# Replacements in a nanobody against a DUF7718 protein

The target is a bacterial DUF7718 domain-containing protein.

Target sequence: MRLQYETFVQDKWCAVVRYDNSHGYPHRDVLHPNGEEDKFPLRFADLNTFVLYAEQDMKDRWQWYKDRFLKEIKTP

Starting nanobody, numbered sequentially: EVKLVESGGGLVQPGGSLRLSCAASGSVFRLYTMGWYRQTPGKQRDLVADILSAGIAAYGDSVKGRFTISRDNTKNTVYLQMNSLKPEDTAVYYCYGLTRTGREYWGQGTQVTVSS

Structure prediction before any mutation:
Amino acid sequence: MRLQYETFVQDKWCAVVRYDNSHGYPHRDVLHPNGEEDKFPLRFADLNTFVLYAEQDMKDRWQWYKDRFLKEIKTP
Amino acid sequence: EVKLVESGGGLVQPGGSLRLSCAASGSVFRLYTMGWYRQTPGKQRDLVADILSAGIAAYGDSVKGRFTISRDNTKNTVYLQMNSLKPEDTAVYYCYGLTRTGREYWGQGTQVTVSS
């Protein structure tokens, strides 16, 4: 499973936040304009709960993730 | 403005249980995310658990199915049931809240000490 939110900035689509389990465990990745990623391991009752959480979190918080990403572009 | 008030911390023996509560006050609107972080001296705050307004919960890796988060949206209260407590669970536990507008709030913290 992989769910990713992207925003268009500086003439390209940039990944901002991602939920995936490609390494055998669920995690949230917070991506930064400088190319760094913060990985946060998460636990869920099952795969369906992970999907529901990721979808709902994106639905609830996409603007917050976007605003944080954009602030980092403008921060000296 | 939202104020988060934690309760339920204390001293407990290994293998014991505690239930933390956190009530949000000072506002009539619902928080979208509520949860708990914990911090030991010299370390950053780590996610223990959070729960979305829809009731969907996530847990940090370190609690390994021993903790259960729940919330009562009618009381703007989040609970953390901590079972099978270990000395490494000793920390200051902070209530966390996030509003629809993206504003973050933190409680003052409650000490949980697991020791014989």

Every structure and outcome here is computed, and none is measured.

## Y59D

Q: Binder Y59, in CDR2, makes a backbone-to-backbone hydrogen bond with target R43. Is Y59D predicted to be enhancing, neutral or detrimental for affinity?

A: Neutral, so the starting design remains the reference, our best so far. D59 keeps the bond, presumably because it requires no particular side chain.

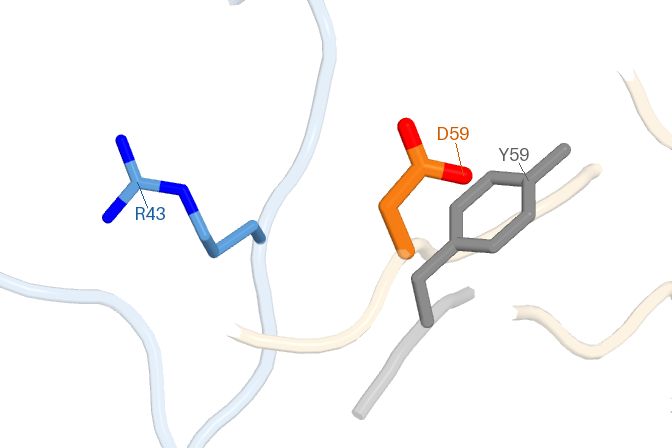
Y59D beside target R43, with the old side chain gray, the new one orange and the target blue. These views use one predicted model apiece and draw its polar contacts as dashes; a bond that most other predictions lack is treated as absent in the text.

## A58Q

Q: Binder A58, in CDR2, rests against target F44 and Y53. Does the A58Q mutant come out better, worse or tied?

A: Far worse in the prediction, and it is dropped. The mutant cannot be placed reliably on the target; glutamine may be too long or polar for this aromatic patch.

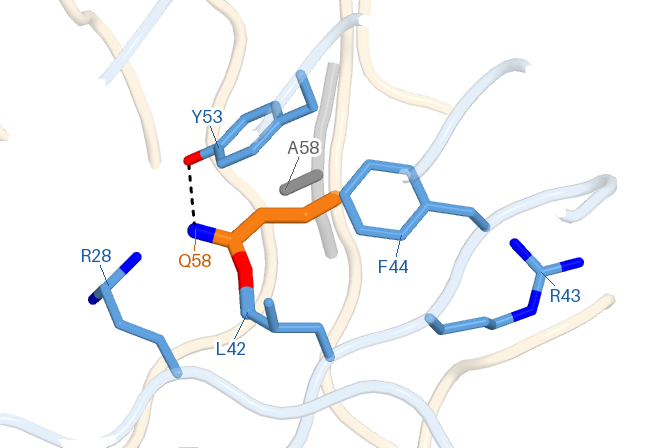
A58Q with target L42, R43, F44 and Y53.

## I56Y

Q: Binder I56, in CDR2, lies against the target's helical residues L52, Y53 and Q56. Does I56Y make the nanobody stick better?

A: Yes, predicted binding improves, and this mutant becomes the reference. Tyrosine touches the same residues, but its broad ring may cover them more fully.

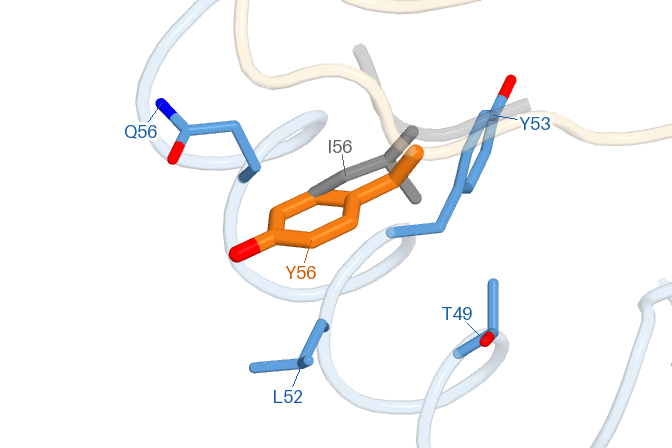
I56Y with target T49, L52, Y53 and Q56.

## T33V

Q: Binder T33, in CDR1, has no consistent contact with the target. How would you classify the effect of T33V on affinity?

A: Enhancing, by prediction, so it joins the reference. V33 packs against target R61, while binder S53 gains hydrogen bonds to target D60, and binder E104 to target W64. Exchanging a hydroxyl for a methyl probably suits the arginine's hydrocarbon stem and may settle the neighbouring loops.

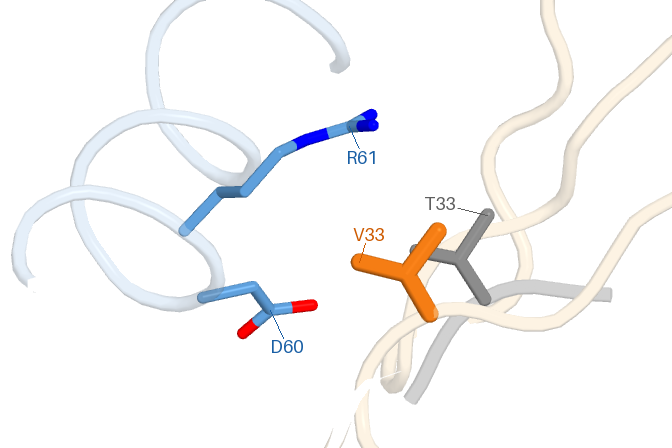
T33V with target D60 and R61.

## L52I

Q: Binder L52, in CDR2, sits against target Y53, Q56 and D57. Which tag fits L52I: better, worse or tie?

A: Worse, as computed, so leucine stays. I52 keeps those partners, but binder Y56 trades its contact with target Q56 for one with target T49. Isoleucine's different shape may disturb the surrounding packing.

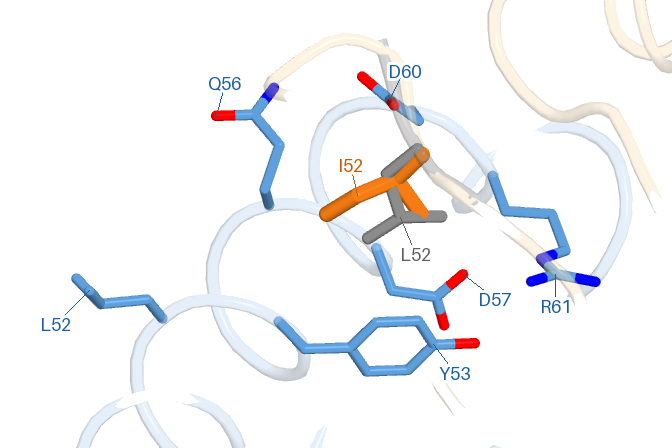
Binder L52I with target Y53, Q56 and D57.

## V33R and E104R

Q: Binder V33 touches target R61, and binder E104, in CDR3, packs against and hydrogen-bonds to target W64. Do V33R and E104R together tighten binding?

A: No, predicted binding is far worse, and neither is kept. R33 forms a salt bridge with target D57 but sits near the positive target residues R28 and R61, while R104 has no stable contact. Among other shifts, binder D50 loses its salt bridge to target R61. Repulsion is a plausible cause, though either replacement could contribute.

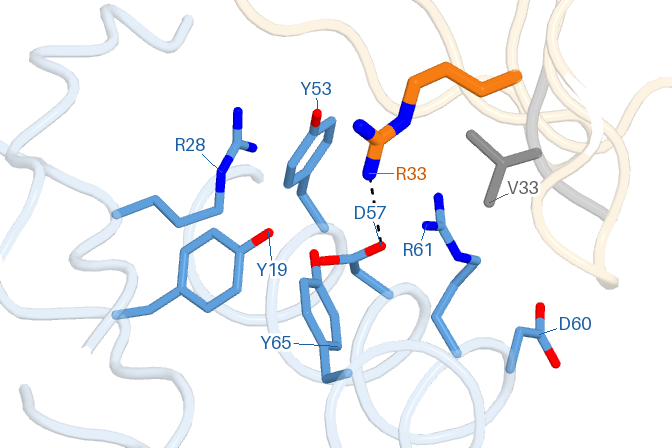
V33R with target R28, D57, D60 and R61.

## L52V and Y59N

Q: Binder L52 meets target Y53, Q56 and D57, and binder Y59 bonds to the backbone of target R43. Is L52V with Y59N enhancing, neutral or detrimental?

A: Enhancing for predicted affinity, and both enter the reference. Each position keeps its partners and binder Y56 loses touch with target Q56, so the contacts do not explain the gain. The smaller valine may fit more comfortably, but its effect is not isolated.

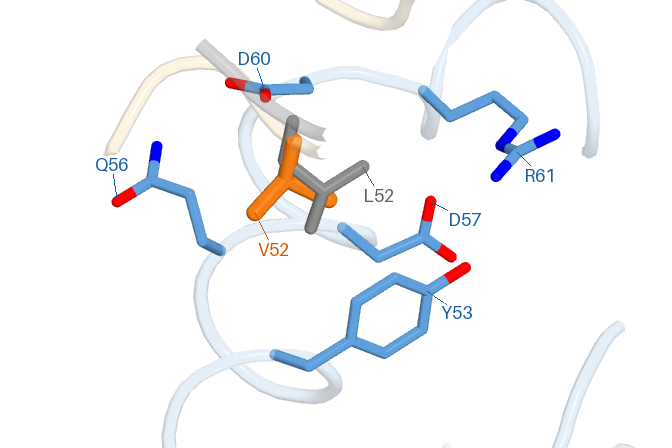
Binder L52V with target Y53, Q56, D57 and D60.

## A54N and A58V

Q: In CDR2, binder A54 touches target Q56, and binder A58 now nestles against target L42, F44 and Y53. Is A54N with A58V better, worse or a tie?

A: Worse in the model, so both alanines stay. N54 adds a hydrogen bond to target Q56 and V58 keeps alanine's partners, but binder D50 stops packing against target Y53. Crowding at position 58 would agree with A58Q, although N54 may share the blame.

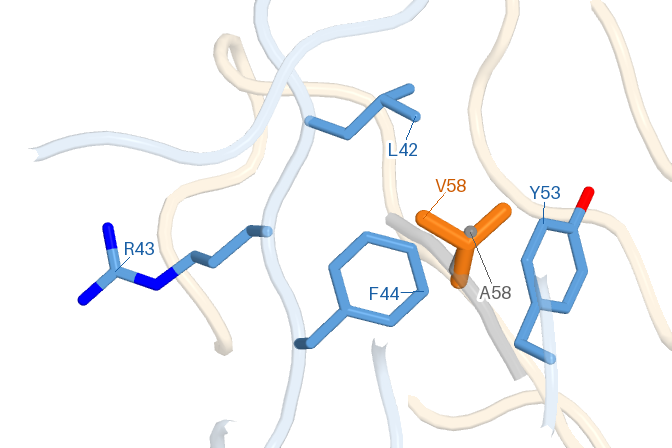
A58V with target L42, R43, F44 and Y53.

## Y32F and Y56F

Q: Binder Y32, in CDR1, leans on target D60, and binder Y56 on target L52 and Y53. Does removing both hydroxyls, through Y32F and Y56F, help binding?

A: No, predicted binding stays roughly where it was, and the reference keeps its tyrosines. The phenylalanines make the same contacts, suggesting that the rings matter more than the hydroxyls.

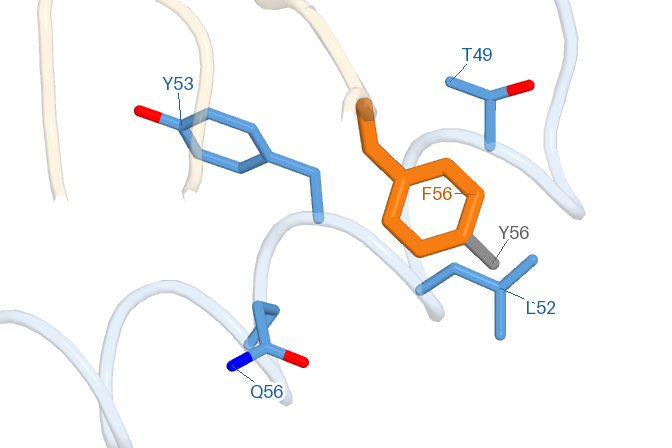
Y56F with target T49, L52, Y53 and Q56.

## V52I

Q: Binder V52 contacts target Y53, Q56 and D57. Is adding one carbon with V52I enhancing, neutral or detrimental?

A: Strongly detrimental to computed affinity, so valine stays. I52 no longer contacts target D57, and binder S53 loses a hydrogen bond to target Q56. Isoleucine has now lost to both leucine and valine, which points to shape more than size alone.

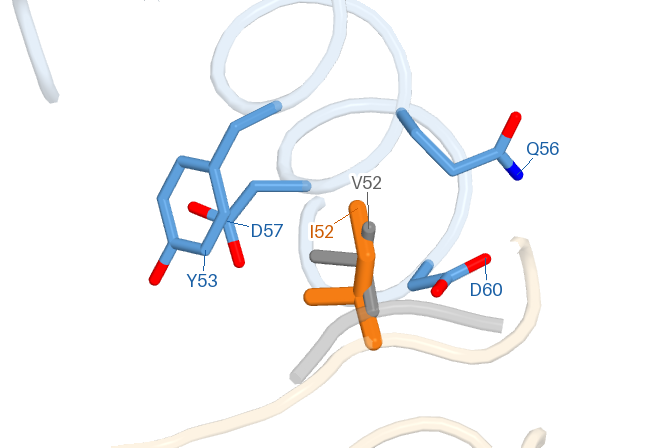
V52I with target Y53, Q56, D57 and D60.

## V52L and Y56I

Q: Binder V52 rests on target Y53, Q56 and D57, and binder Y56 on target L52 and Y53. How would you tag a return to their starting residues, V52L and Y56I?

A: Worse, by prediction, and the reference stands. The partners are unchanged, so the difference may lie in closeness of fit. That agrees with the earlier gain from I56Y, though this mutant cannot separate the two replacements.

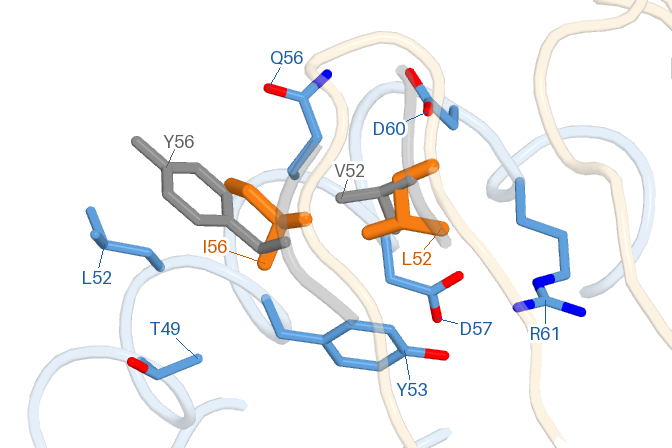
V52L and Y56I with target L52, Y53, Q56 and D57.

## L98K

Q: Binder L98, in CDR3, packs against target R61 and W64. Does L98K give a firmer grip?

A: No, modelled binding is far worse, and leucine stays. K98 still touches both but brings its positive charge close to target R61, and binder E104 loses its packing against target W64. Repulsion probably makes lysine a poor substitute here.

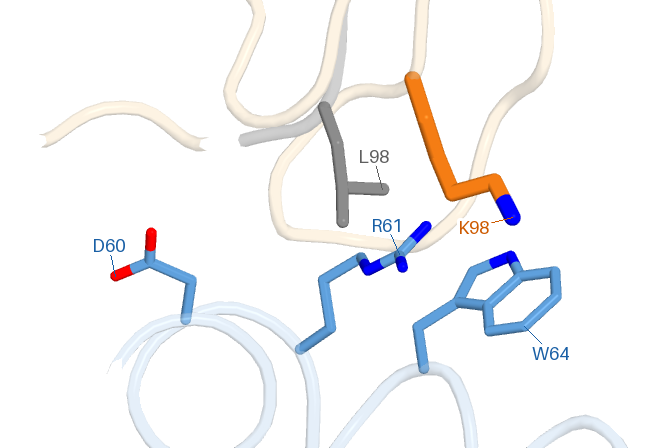
L98K with target D60, R61 and W64.

## N59D

Q: Binder N59 pairs backbone to backbone with target R43. Does N59D enhance affinity, harm it or leave it alone?

A: It is predicted to be neutral, so the reference keeps asparagine. The backbone bond persists, as it does with Y59D, and a negative charge brings no evident benefit.

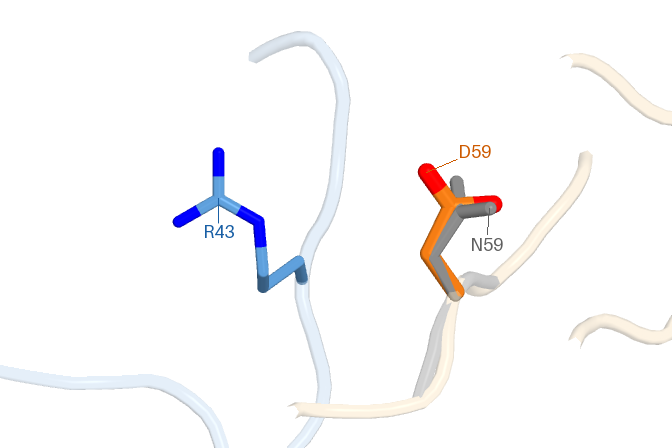
N59D with target R43.

## Y56E

Q: The ring of binder Y56 covers target L52 and Y53. Better, worse or tie for Y56E?

A: Far worse, as computed, and the mutant is set aside. No dependable bound arrangement emerges. A likely reason is that glutamate puts a charge where isoleucine, tyrosine and phenylalanine all offer nonpolar surface.

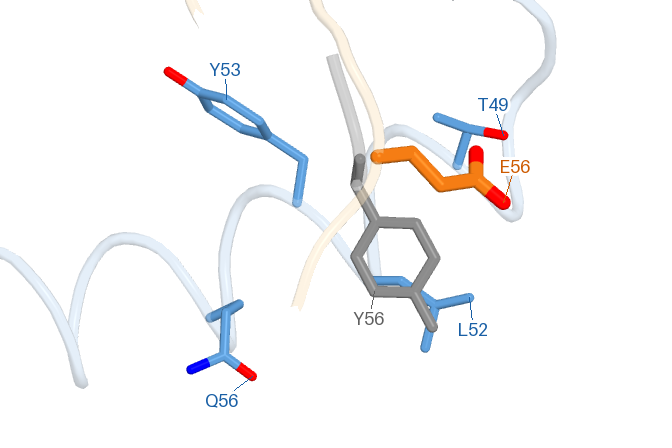
Y56E laid onto the reference's pose, with target T49, L52, Y53 and Q56.

## A57F and L98E

Q: Binder A57, in CDR2, only grazes target R43, F44, T49 and Y53, while binder L98 lies against target R61 and W64. Do A57F and L98E improve binding?

A: No, predicted binding is far worse, and both are discarded. The complex is too uncertain for its contacts to be read. Phenylalanine may crowd the interface, glutamate may forfeit leucine's nonpolar packing, or both.

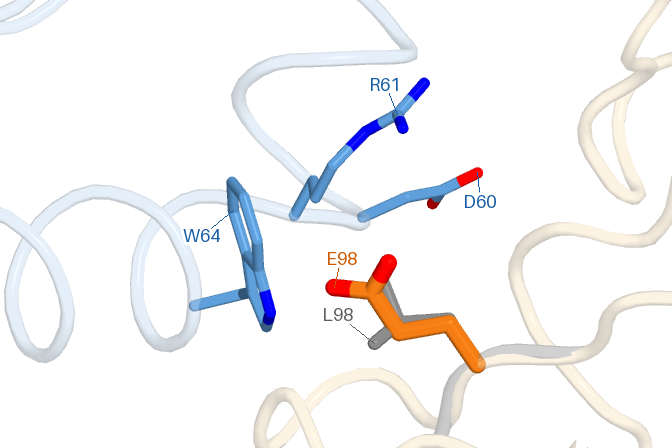
L98E laid onto the reference's pose, with target D60, R61 and W64.

## E104K

Q: Binder E104 both touches and hydrogen-bonds to target W64. Is E104K enhancing, neutral or detrimental?

A: Detrimental to predicted affinity, so glutamate stays. K104 retains the packing but loses the bond, probably because lysine's side chain cannot accept a hydrogen bond from the tryptophan's ring NH.

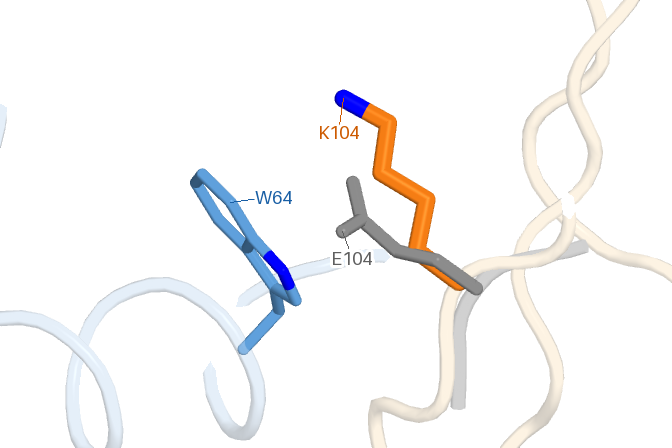
E104K with target W64.

## What this target wants from a binder

The best design overall carries T33V, L52V, I56Y and Y59N. It is predicted to bind far better than the start, with a confidently modelled interface.

Final nanobody: EVKLVESGGGLVQPGGSLRLSCAASGSVFRLYVMGWYRQTPGKQRDLVADIVSAGYAANGDSVKGRFTISRDNTKNTVYLQMNSLKPEDTAVYYCYGLTRTGREYWGQGTQVTVSS

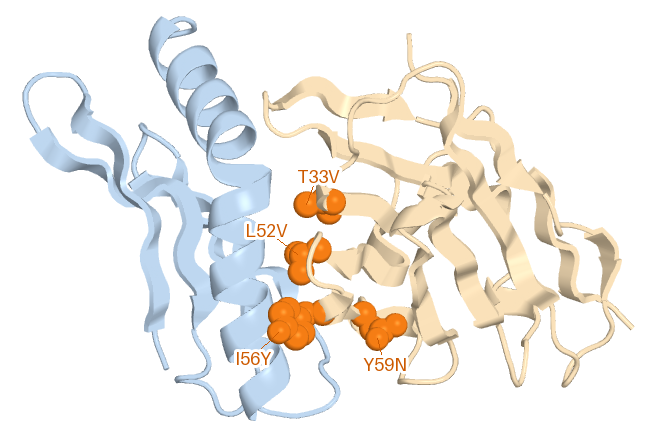
The final complex, with the target pale blue, the binder pale orange and the side chains that differ from the start as orange spheres.

Along the target helix bearing L52, Y53, Q56 and D57, the predictions favor closely fitted nonpolar side chains from CDR2. That means an aromatic ring at binder position 56 and valine at 52, though valine's gain is seen only alongside Y59N. A small alanine suits binder position 58, against target L42, F44 and Y53. Binder position 59 bonds through its backbone and tolerates several side chains.

Around target R61 and W64, they favor nonpolar binder residues V33 and L98, with a hydrogen-bond acceptor at 104. The final model also has salt bridges from binder D50 to target R28 and R61 and from binder D61 to target R43, plus hydrogen bonds from binder S53 to target Q56 and D60. No mutant tests those binder positions.

The predictions argue against positive charge near target R61 and, in the binder, against isoleucine at 52, glutamate at 56, lysine at 104 and probably extra bulk at 58.